A binder for this site on the coil containing protein had to satisfy two kinds of surface at once. A helix presented hydrophobic and aromatic side chains among polar and charged ones, while the neighbouring strand and loops offered acidic groups and exposed backbone. The problem was to cover the greasy parts without leaving buried polar groups unpaired.

The target sequence was: MSNPSINPINHYQNQVKKVHEMVESVGFTLDEICTNEWENTYQILDGEEVIFSTKAITITSARPQIRAFVEGYKYRDKEAWKI

The starting nanobody was: QVQLQESGGGLVMTGGSLRLSCAVSGRTFSEAIMAWFRQAPGKEREFVSGMLWKLGITYSADSVKDRFTISRDKTKNTVYLQMNSLKPEDTAVYYCAATRLYYADLEKLLEDVDYWGQGTQVTVSS

Predicted structure:
């Protein structure tokens, strides 16, 4: 097996893992649905419930919208703690 | 649920060429590795060539990298393996495989395959 030939895929895989881990850090899961040849749907799930959905060509192009959701959730969670 | 259907196998002379096809149907993973494996009689299934489906980045086993090319047609949801300069040692059943990128160990991809095709026989005669 040639390790140098998989280096670009390893790099991309790490980006995919980081997006999944970001979603999991707040207790949710990320589902990736191939919707057509050019576009995918990325959904954040709480159990079986879809709580966020966005469309993008790749997970890396979906990352800004996913990050915005996760950061917004973290902010609202912190606000719920303020009594 | 993903279904993979290989075709294009057959009998070919040493030095010849074949193109295998793998039709992909059902719900697919957007961040996937599509791959070809092969299994010769009495041997373990081995990796041949793989591709990051969405970006088209490919990698191949050293034994075939200058002779085999993996490709795809996204409009047909089909993966191809172009096999050139075939040798008798390429005789095997060839399998199409799909693996979720998030869970994959790229150096041991065989252990993480989520879906297999049924296989297509390639026989290379002298």
């Amino acid at each position: 097996m040639s390790n140098p030939s998989i280096n670009p895929i390893n790099h991309y895989q790490n980006q995919v893992k980081k997006v999944h881990e970001m979603v999991e850090s707040v207790g949710f899961t990320l589902d990736e649905i191939c919707t057509n040849e050019w576009e995918n749907t990325y959904q954040i799930l709480d159990g079986e419930e879809v709580i966020f959905s966005t469309k993008a060509i790749t997970i890396t192009s979906a990352r800004p919208q996913i990050r915005a959701f996760v950061e917004g959730y973290k902010y609202r969670d912190k606000e719920a703690w303020k009594i | 649920q993903v279904q993979l259907q290989e075709s294009g196998g057959g009998l070919v002379m040493t030095g010849g060429s074949l193109r295998l096809s793998c039709a992909v149907s059902g719900r697919t993973f957007s961040e996937a590795i599509m791959a070809w494996f092969r299994q010769a009689p009495g041997k373990e299934r081995e990796f041949v060539s793989g591709m990051l489906w969405k970006l088209g980045i490919t990698y191949s086993a050293d034994s075939v990298k200058d002779r085999f090319t993996i490709s795809r047609d996204k409009t047909k949801n089909t993966v191809y393996l172009q096999m050139n300069s075939l040798k008798p040692e390429d005789t095997a059943v060839y399998y199409c495989a799909a693996t979720r990128l998030y869970y994959a160990d790229l150096e041991k991809l065989l252990e993480d395959v989520d879906y297999w095709g049924q296989g297509t026989q390639v026989t290379v005669s002298s």

Residues are numbered sequentially along each chain, not by an antibody scheme. All structures and binding changes here are a model's predictions rather than experimental observations.

Initially, the binder's CDR1 lay against the target's strand around E32 and C34, CDR2 covered the helix near P8, I9 and Y12, and CDR3 followed that helix out to E24. A script chose each replacement and applied it to the current lead, beginning with this design.

The first candidate, S30L in CDR1, left predicted binding about the same. Leucine rested against target C34 and N40, as serine had. Small contacts elsewhere came and went, and the extra hydrophobic bulk brought no evident benefit, so serine stayed.

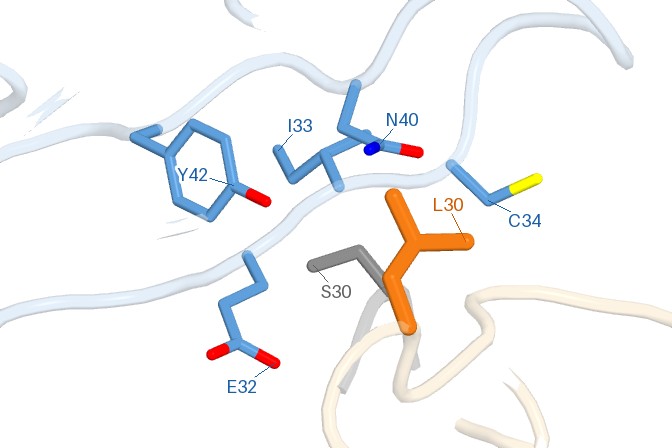
S30L beside target E32, C34, N40 and Y42, with the old side chain in gray, the new one in orange and target residues in blue. The close-ups each come from a single predicted structure, whose polar contacts are dashed; the text follows the consensus of the predictions, so the two can differ.

E31Y, also in CDR1, gave a far poorer predicted binder. The glutamate had hydrogen-bonded to target Y12 and Y42 and to the backbone of target I59, while its own backbone bonded to target E32. The variant could not be placed reliably, but a bulky phenol would probably struggle to replace a carboxylate accepting hydrogen bonds from several directions.

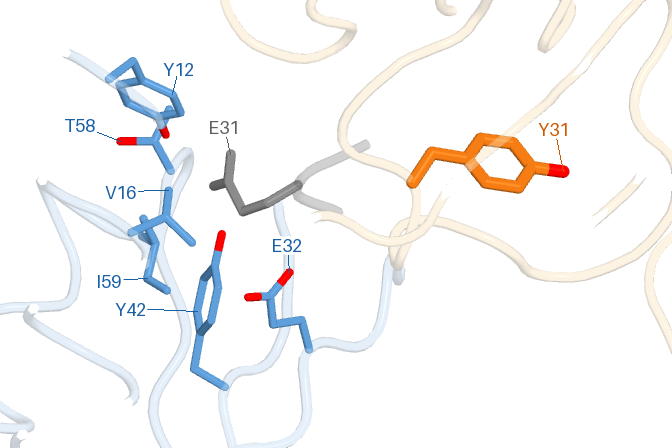
E31Y laid onto the earlier pose, among target Y12, E32, Y42 and I59.

With L52E in CDR2, the modelled interaction got weaker. Leucine had leaned on target Y12, and the variant had no dependable binding geometry. A likely explanation was the cost of stripping water from a charged group to put it beside an aromatic ring.

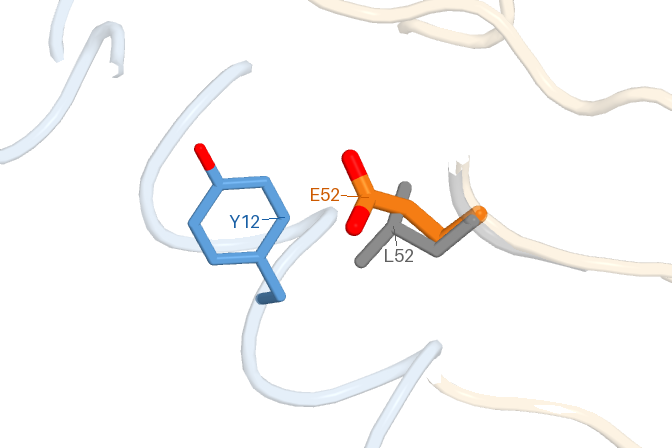
L52E laid onto the earlier pose, next to target Y12.

E31W underperformed in silico by a wide margin, again without a trustworthy pose. Tryptophan is larger still than tyrosine, and its ring NH donates a hydrogen bond where glutamate accepts them. It seemed ill suited to the polar network around target Y12 and Y42.

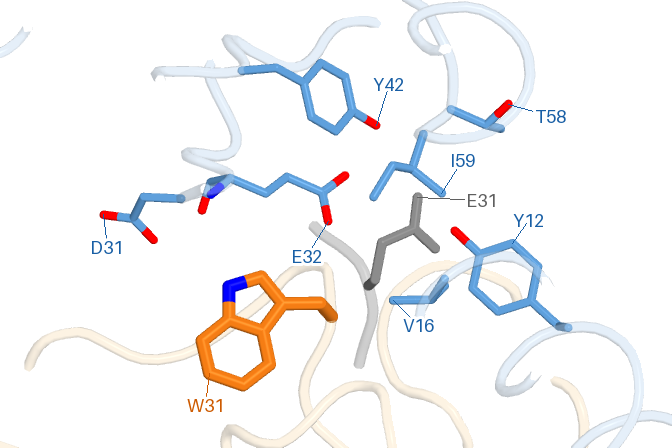
E31W with target Y12, V16, E32, Y42 and I59.

In CDR3, A104G made a poorer predicted binder. Alanine had bonded to target Q13 through its backbone, which glycine could in principle also do, yet the model found no convincing arrangement. Losing the methyl group may have made the loop too flexible to hold that geometry.

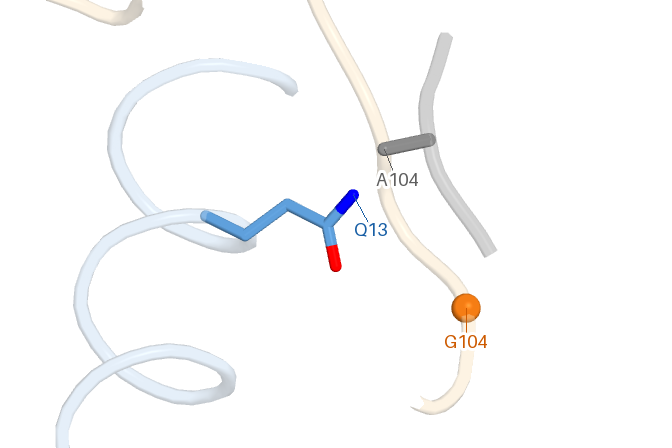
A104G laid onto the earlier pose, near target Q13.

A104V also weakened the modelled interaction, and its placement was similarly uncertain. Valine branches close to the backbone and could have crowded or distorted the approach to target Q13. Together with glycine, it suggested that alanine's size and backbone preferences both mattered.

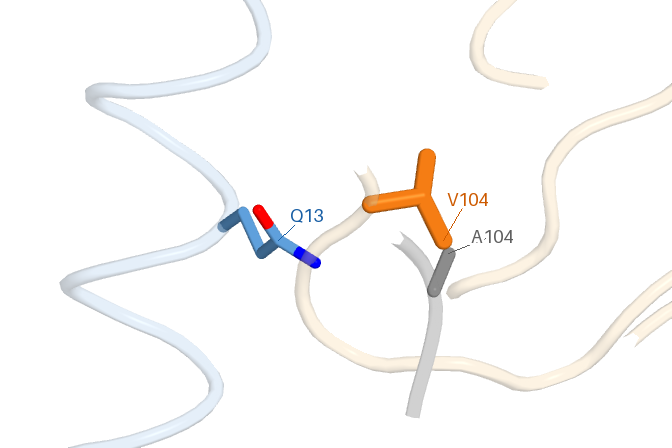
A104V laid onto the earlier pose, near target Q13.

K54T in CDR2 produced a far better predicted binder. Lysine had only brushed the target's N36 to N40 stretch, I57 and T58. Threonine hydrogen-bonded to target Y12 and sat against T58. A short, neutral side chain apparently fitted where a long, flexible cation had found no firm partner. This candidate became the current lead.

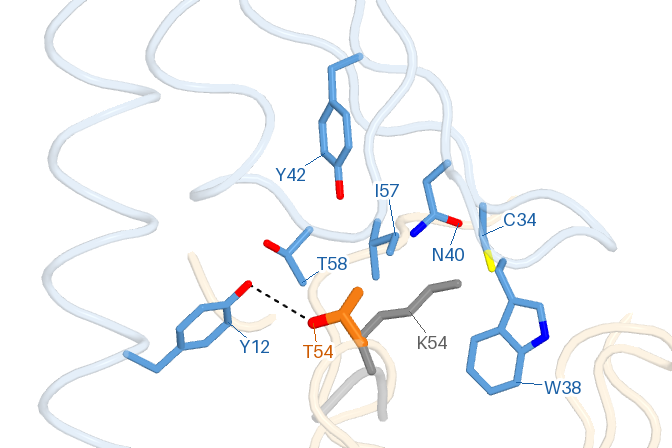
K54T with target Y12, N40, I57 and T58.

On that background, S30T underperformed in silico. In the current lead, binder S30 hydrogen-bonded to target Y42 as well as touching C34 and N40. Threonine kept these contacts and added others, including a hydrogen bond to target E32, but binder T54 lost its bond to Y12. Even one extra methyl may have nudged the neighbouring loop out of position.

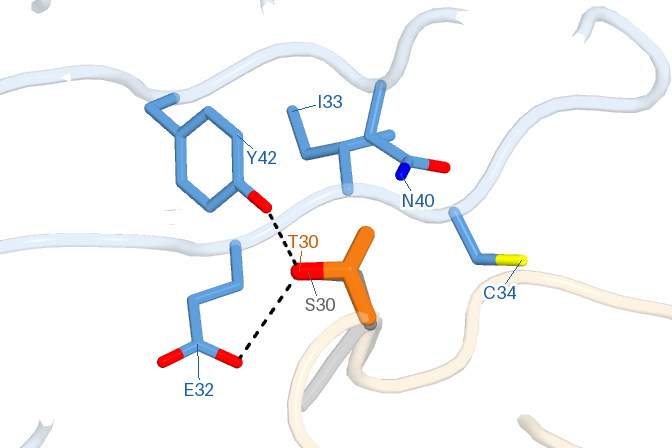
S30T with target E32, I33, C34, N40 and Y42.

R27K in CDR1 made little difference to predicted binding. Arginine had formed a salt bridge with target D31 and touched target I33, whereas lysine held no lasting contact. Binder Y102 picked up some packing with target E24. The salt bridge appeared dispensable, as solvent-exposed ones often are, and the current lead was unchanged.

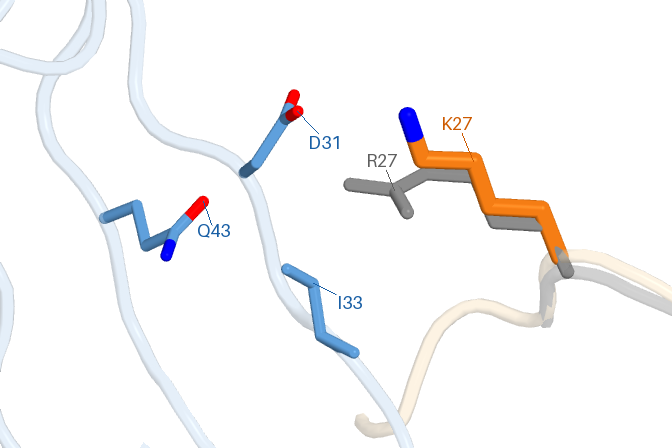
R27K near target D31, I33 and Q43.

The modelled interaction got much weaker with E31K, and no credible pose emerged. In the current lead, the glutamate also touched target V16 while bonding to Y12, Y42 and the I59 backbone. Lysine cannot accept those hydrogen bonds. Like the aromatic replacements, it pointed to a need for a well-placed acceptor, despite the acidic target residues nearby.

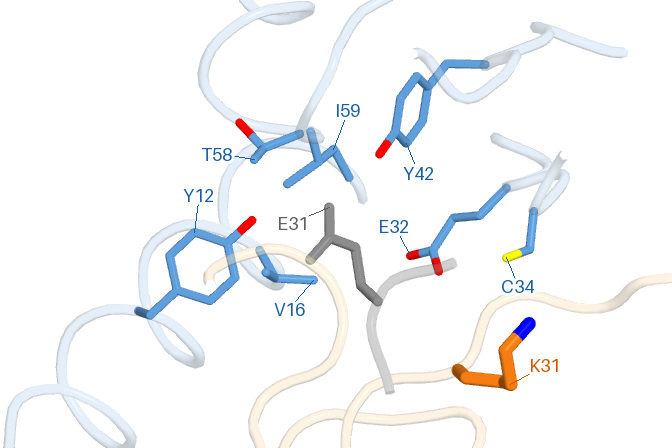
E31K laid onto the earlier pose, among target Y12, V16, E32, Y42 and I59.

S30E was a much poorer predicted binder. Serine's contacts with target C34, N40 and Y42 gave way to a glancing touch on E32. Binder E31 ended up close to that same acidic target residue, and the bond from binder T54 to Y12 disappeared. Charge repulsion probably compounded the trouble caused by a larger side chain.

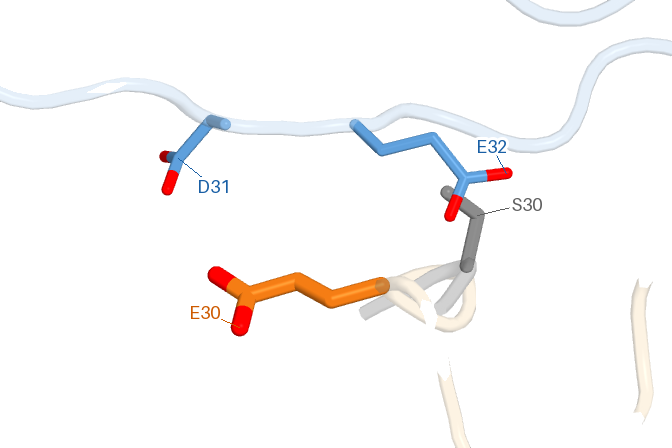
S30E near target D31 and E32, with the old binder laid onto the new pose.

S30L, now combined with T54, underperformed the current lead in silico. Leucine touched target E32, I33, C34 and N40 but could not hydrogen-bond to Y42. The backbone bond from binder T28 to target C34 was lost, as was the one from T54 to Y12. A replacement tolerated earlier had become costly, perhaps because it now had these T54 and serine hydrogen bonds to disrupt.

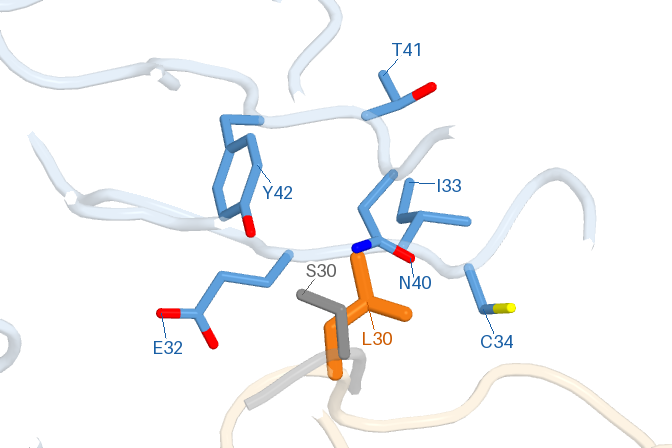
S30L with target E32, I33, C34, N40 and Y42.

Repeating A104G on the current lead made the modelled interaction far weaker. Alanine's backbone bond to target Q13 had again been in place, and again the glycine variant could not be positioned with confidence. The improved CDR2 evidently did not compensate for what may have been a looser CDR3.

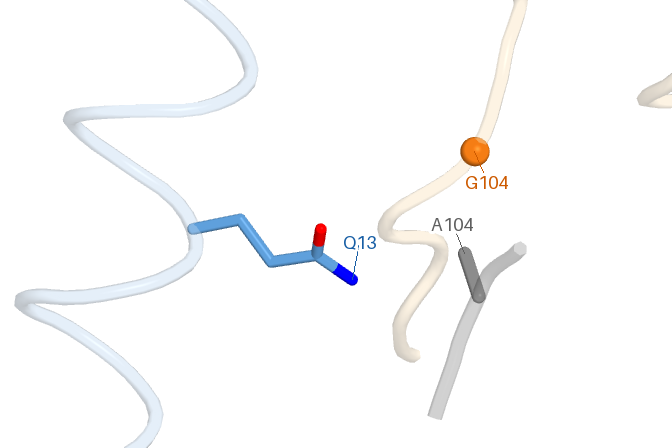
A104G laid onto the earlier design's pose, beside target Q13.

S30R gave a poorer predicted binder. Arginine retained the contacts with target C34 and N40 and made a backbone bond to E32, but formed no salt bridge and lost the bond to Y42. New contacts appeared at target N3 and I6, while binder T54 let go of Y12. Every larger residue tried at position 30 alongside T54 had broken that bond, suggesting a shared problem of size.

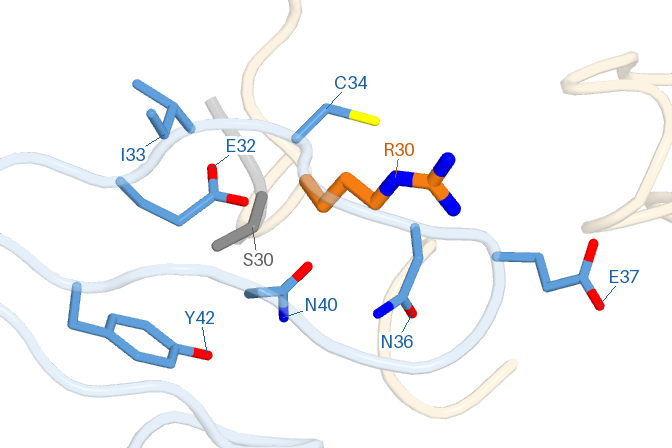
S30R with target E32, C34, E37, N40 and Y42.

F29K in CDR1 fell far short of the current lead in silico. Phenylalanine had only grazed target E32 and C34, whereas lysine formed a salt bridge with target D31. However, binder R27 lost touch with target I33, and T54 lost its bond to Y12. Phenylalanine here commonly supports CDR1 from within a nanobody, so the new ion pair may have come at the expense of loop shape.

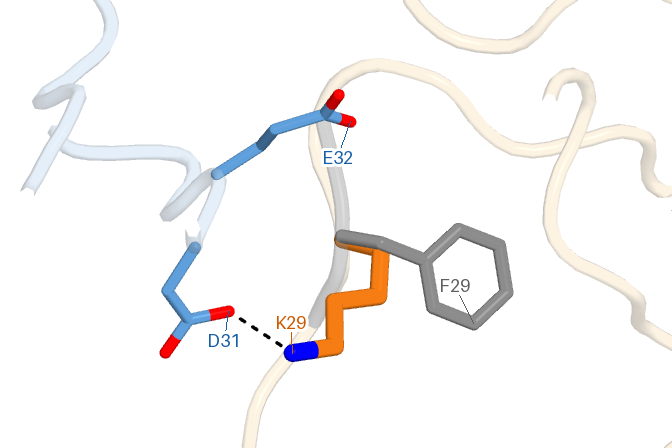
F29K near target D31 and E32.

With A104P, the modelled interaction weakened sharply. Proline has no backbone NH and restricts the chain, and the bond to target Q13 vanished. Binder L101 and Y102 gained some packing, but CDR1 lost its hydrogen bonds from T28 to target C34 and from S30 to Y42. A changed CDR3 shape seemed to have unsettled the whole interface.

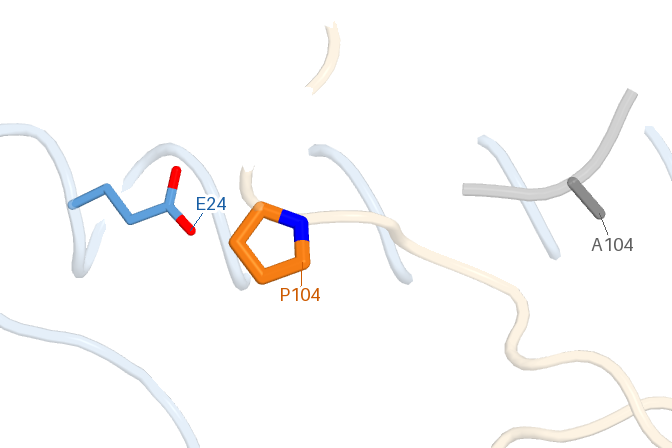
A104P and target E24, with the old binder laid onto the new pose.

I33L in the binder's CDR1 outperformed the current lead in silico. Isoleucine had made no persistent target contact, and leucine only just reached target I9. Binder S30 gained a backbone bond to target E32 and binder Y59 a hydrogen bond to N3, while R27 gave up its contacts, including the salt bridge. The slight direct contact hardly explained the gain, which may have come from subtly reseating the loops. This candidate, carrying T54 and L33, became the current lead.

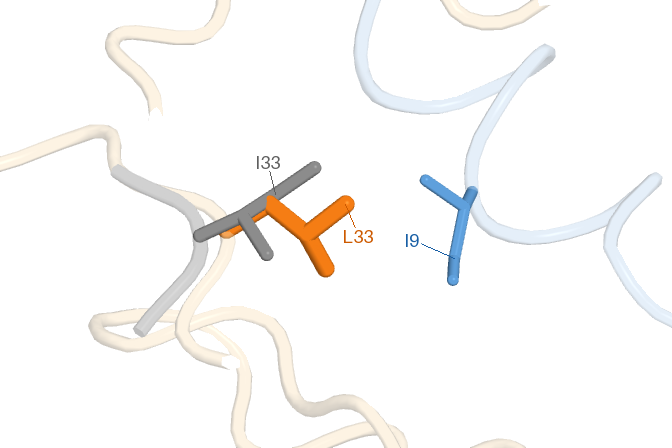
I33L near target I9.

Y102R in CDR3 made a far poorer predicted binder. Tyrosine had lain against target K17 and H20 and hydrogen-bonded to E24. Arginine kept no stable contact, even with that glutamate available. The pose shifted, and binder S30, W53 and T54 lost interactions with target E32, C34 and Y12, respectively. The neutral ring probably suited a patch where a cation would face target K17.

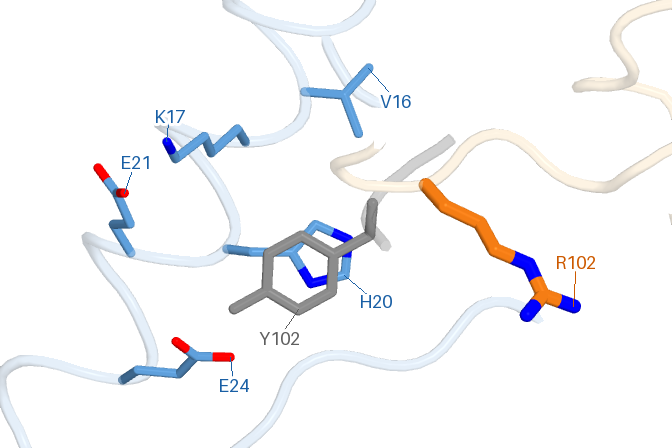
Y102R with target K17, H20, E21 and E24.

The best design overall combined K54T and I33L. It was a far better predicted binder than the starting nanobody, although confidence in its modelled interface was only moderate.

Its sequence was: QVQLQESGGGLVMTGGSLRLSCAVSGRTFSEALMAWFRQAPGKEREFVSGMLWTLGITYSADSVKDRFTISRDKTKNTVYLQMNSLKPEDTAVYYCAATRLYYADLEKLLEDVDYWGQGTQVTVSS

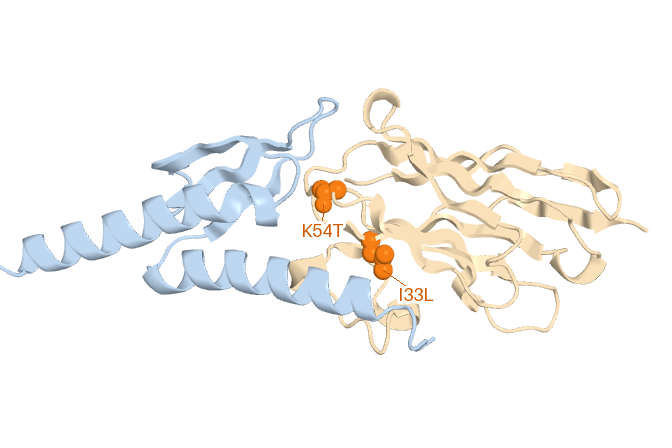
The final complex, with the target in pale blue, the binder in pale orange and the side chains that differ from the start as orange spheres.

Taken together, the predictions favored a binder organized around target Y12. Binder E31 supplied a carboxylate for Y12, Y42 and the I59 backbone, T54 added a short hydroxyl-bearing side chain, and L52 gave hydrophobic cover, joined by the untested L55 and L101. Along the target helix, they favored tyrosine at binder position 102, against K17, H20 and E24, and alanine at 104 for the backbone bond to Q13. In CDR1 they preferred a small serine at 30, phenylalanine at 29 and leucine at 33, while the salt bridge from position 27 mattered little.

The predictions argued against aromatic or positive residues at binder position 31, extra bulk or charge at 30 once T54 was present, charge at 29, 52 or 102, and glycine, valine or proline at 104. New contacts were a poor trade whenever they came with the loss of the hydrogen bond between binder T54 and target Y12.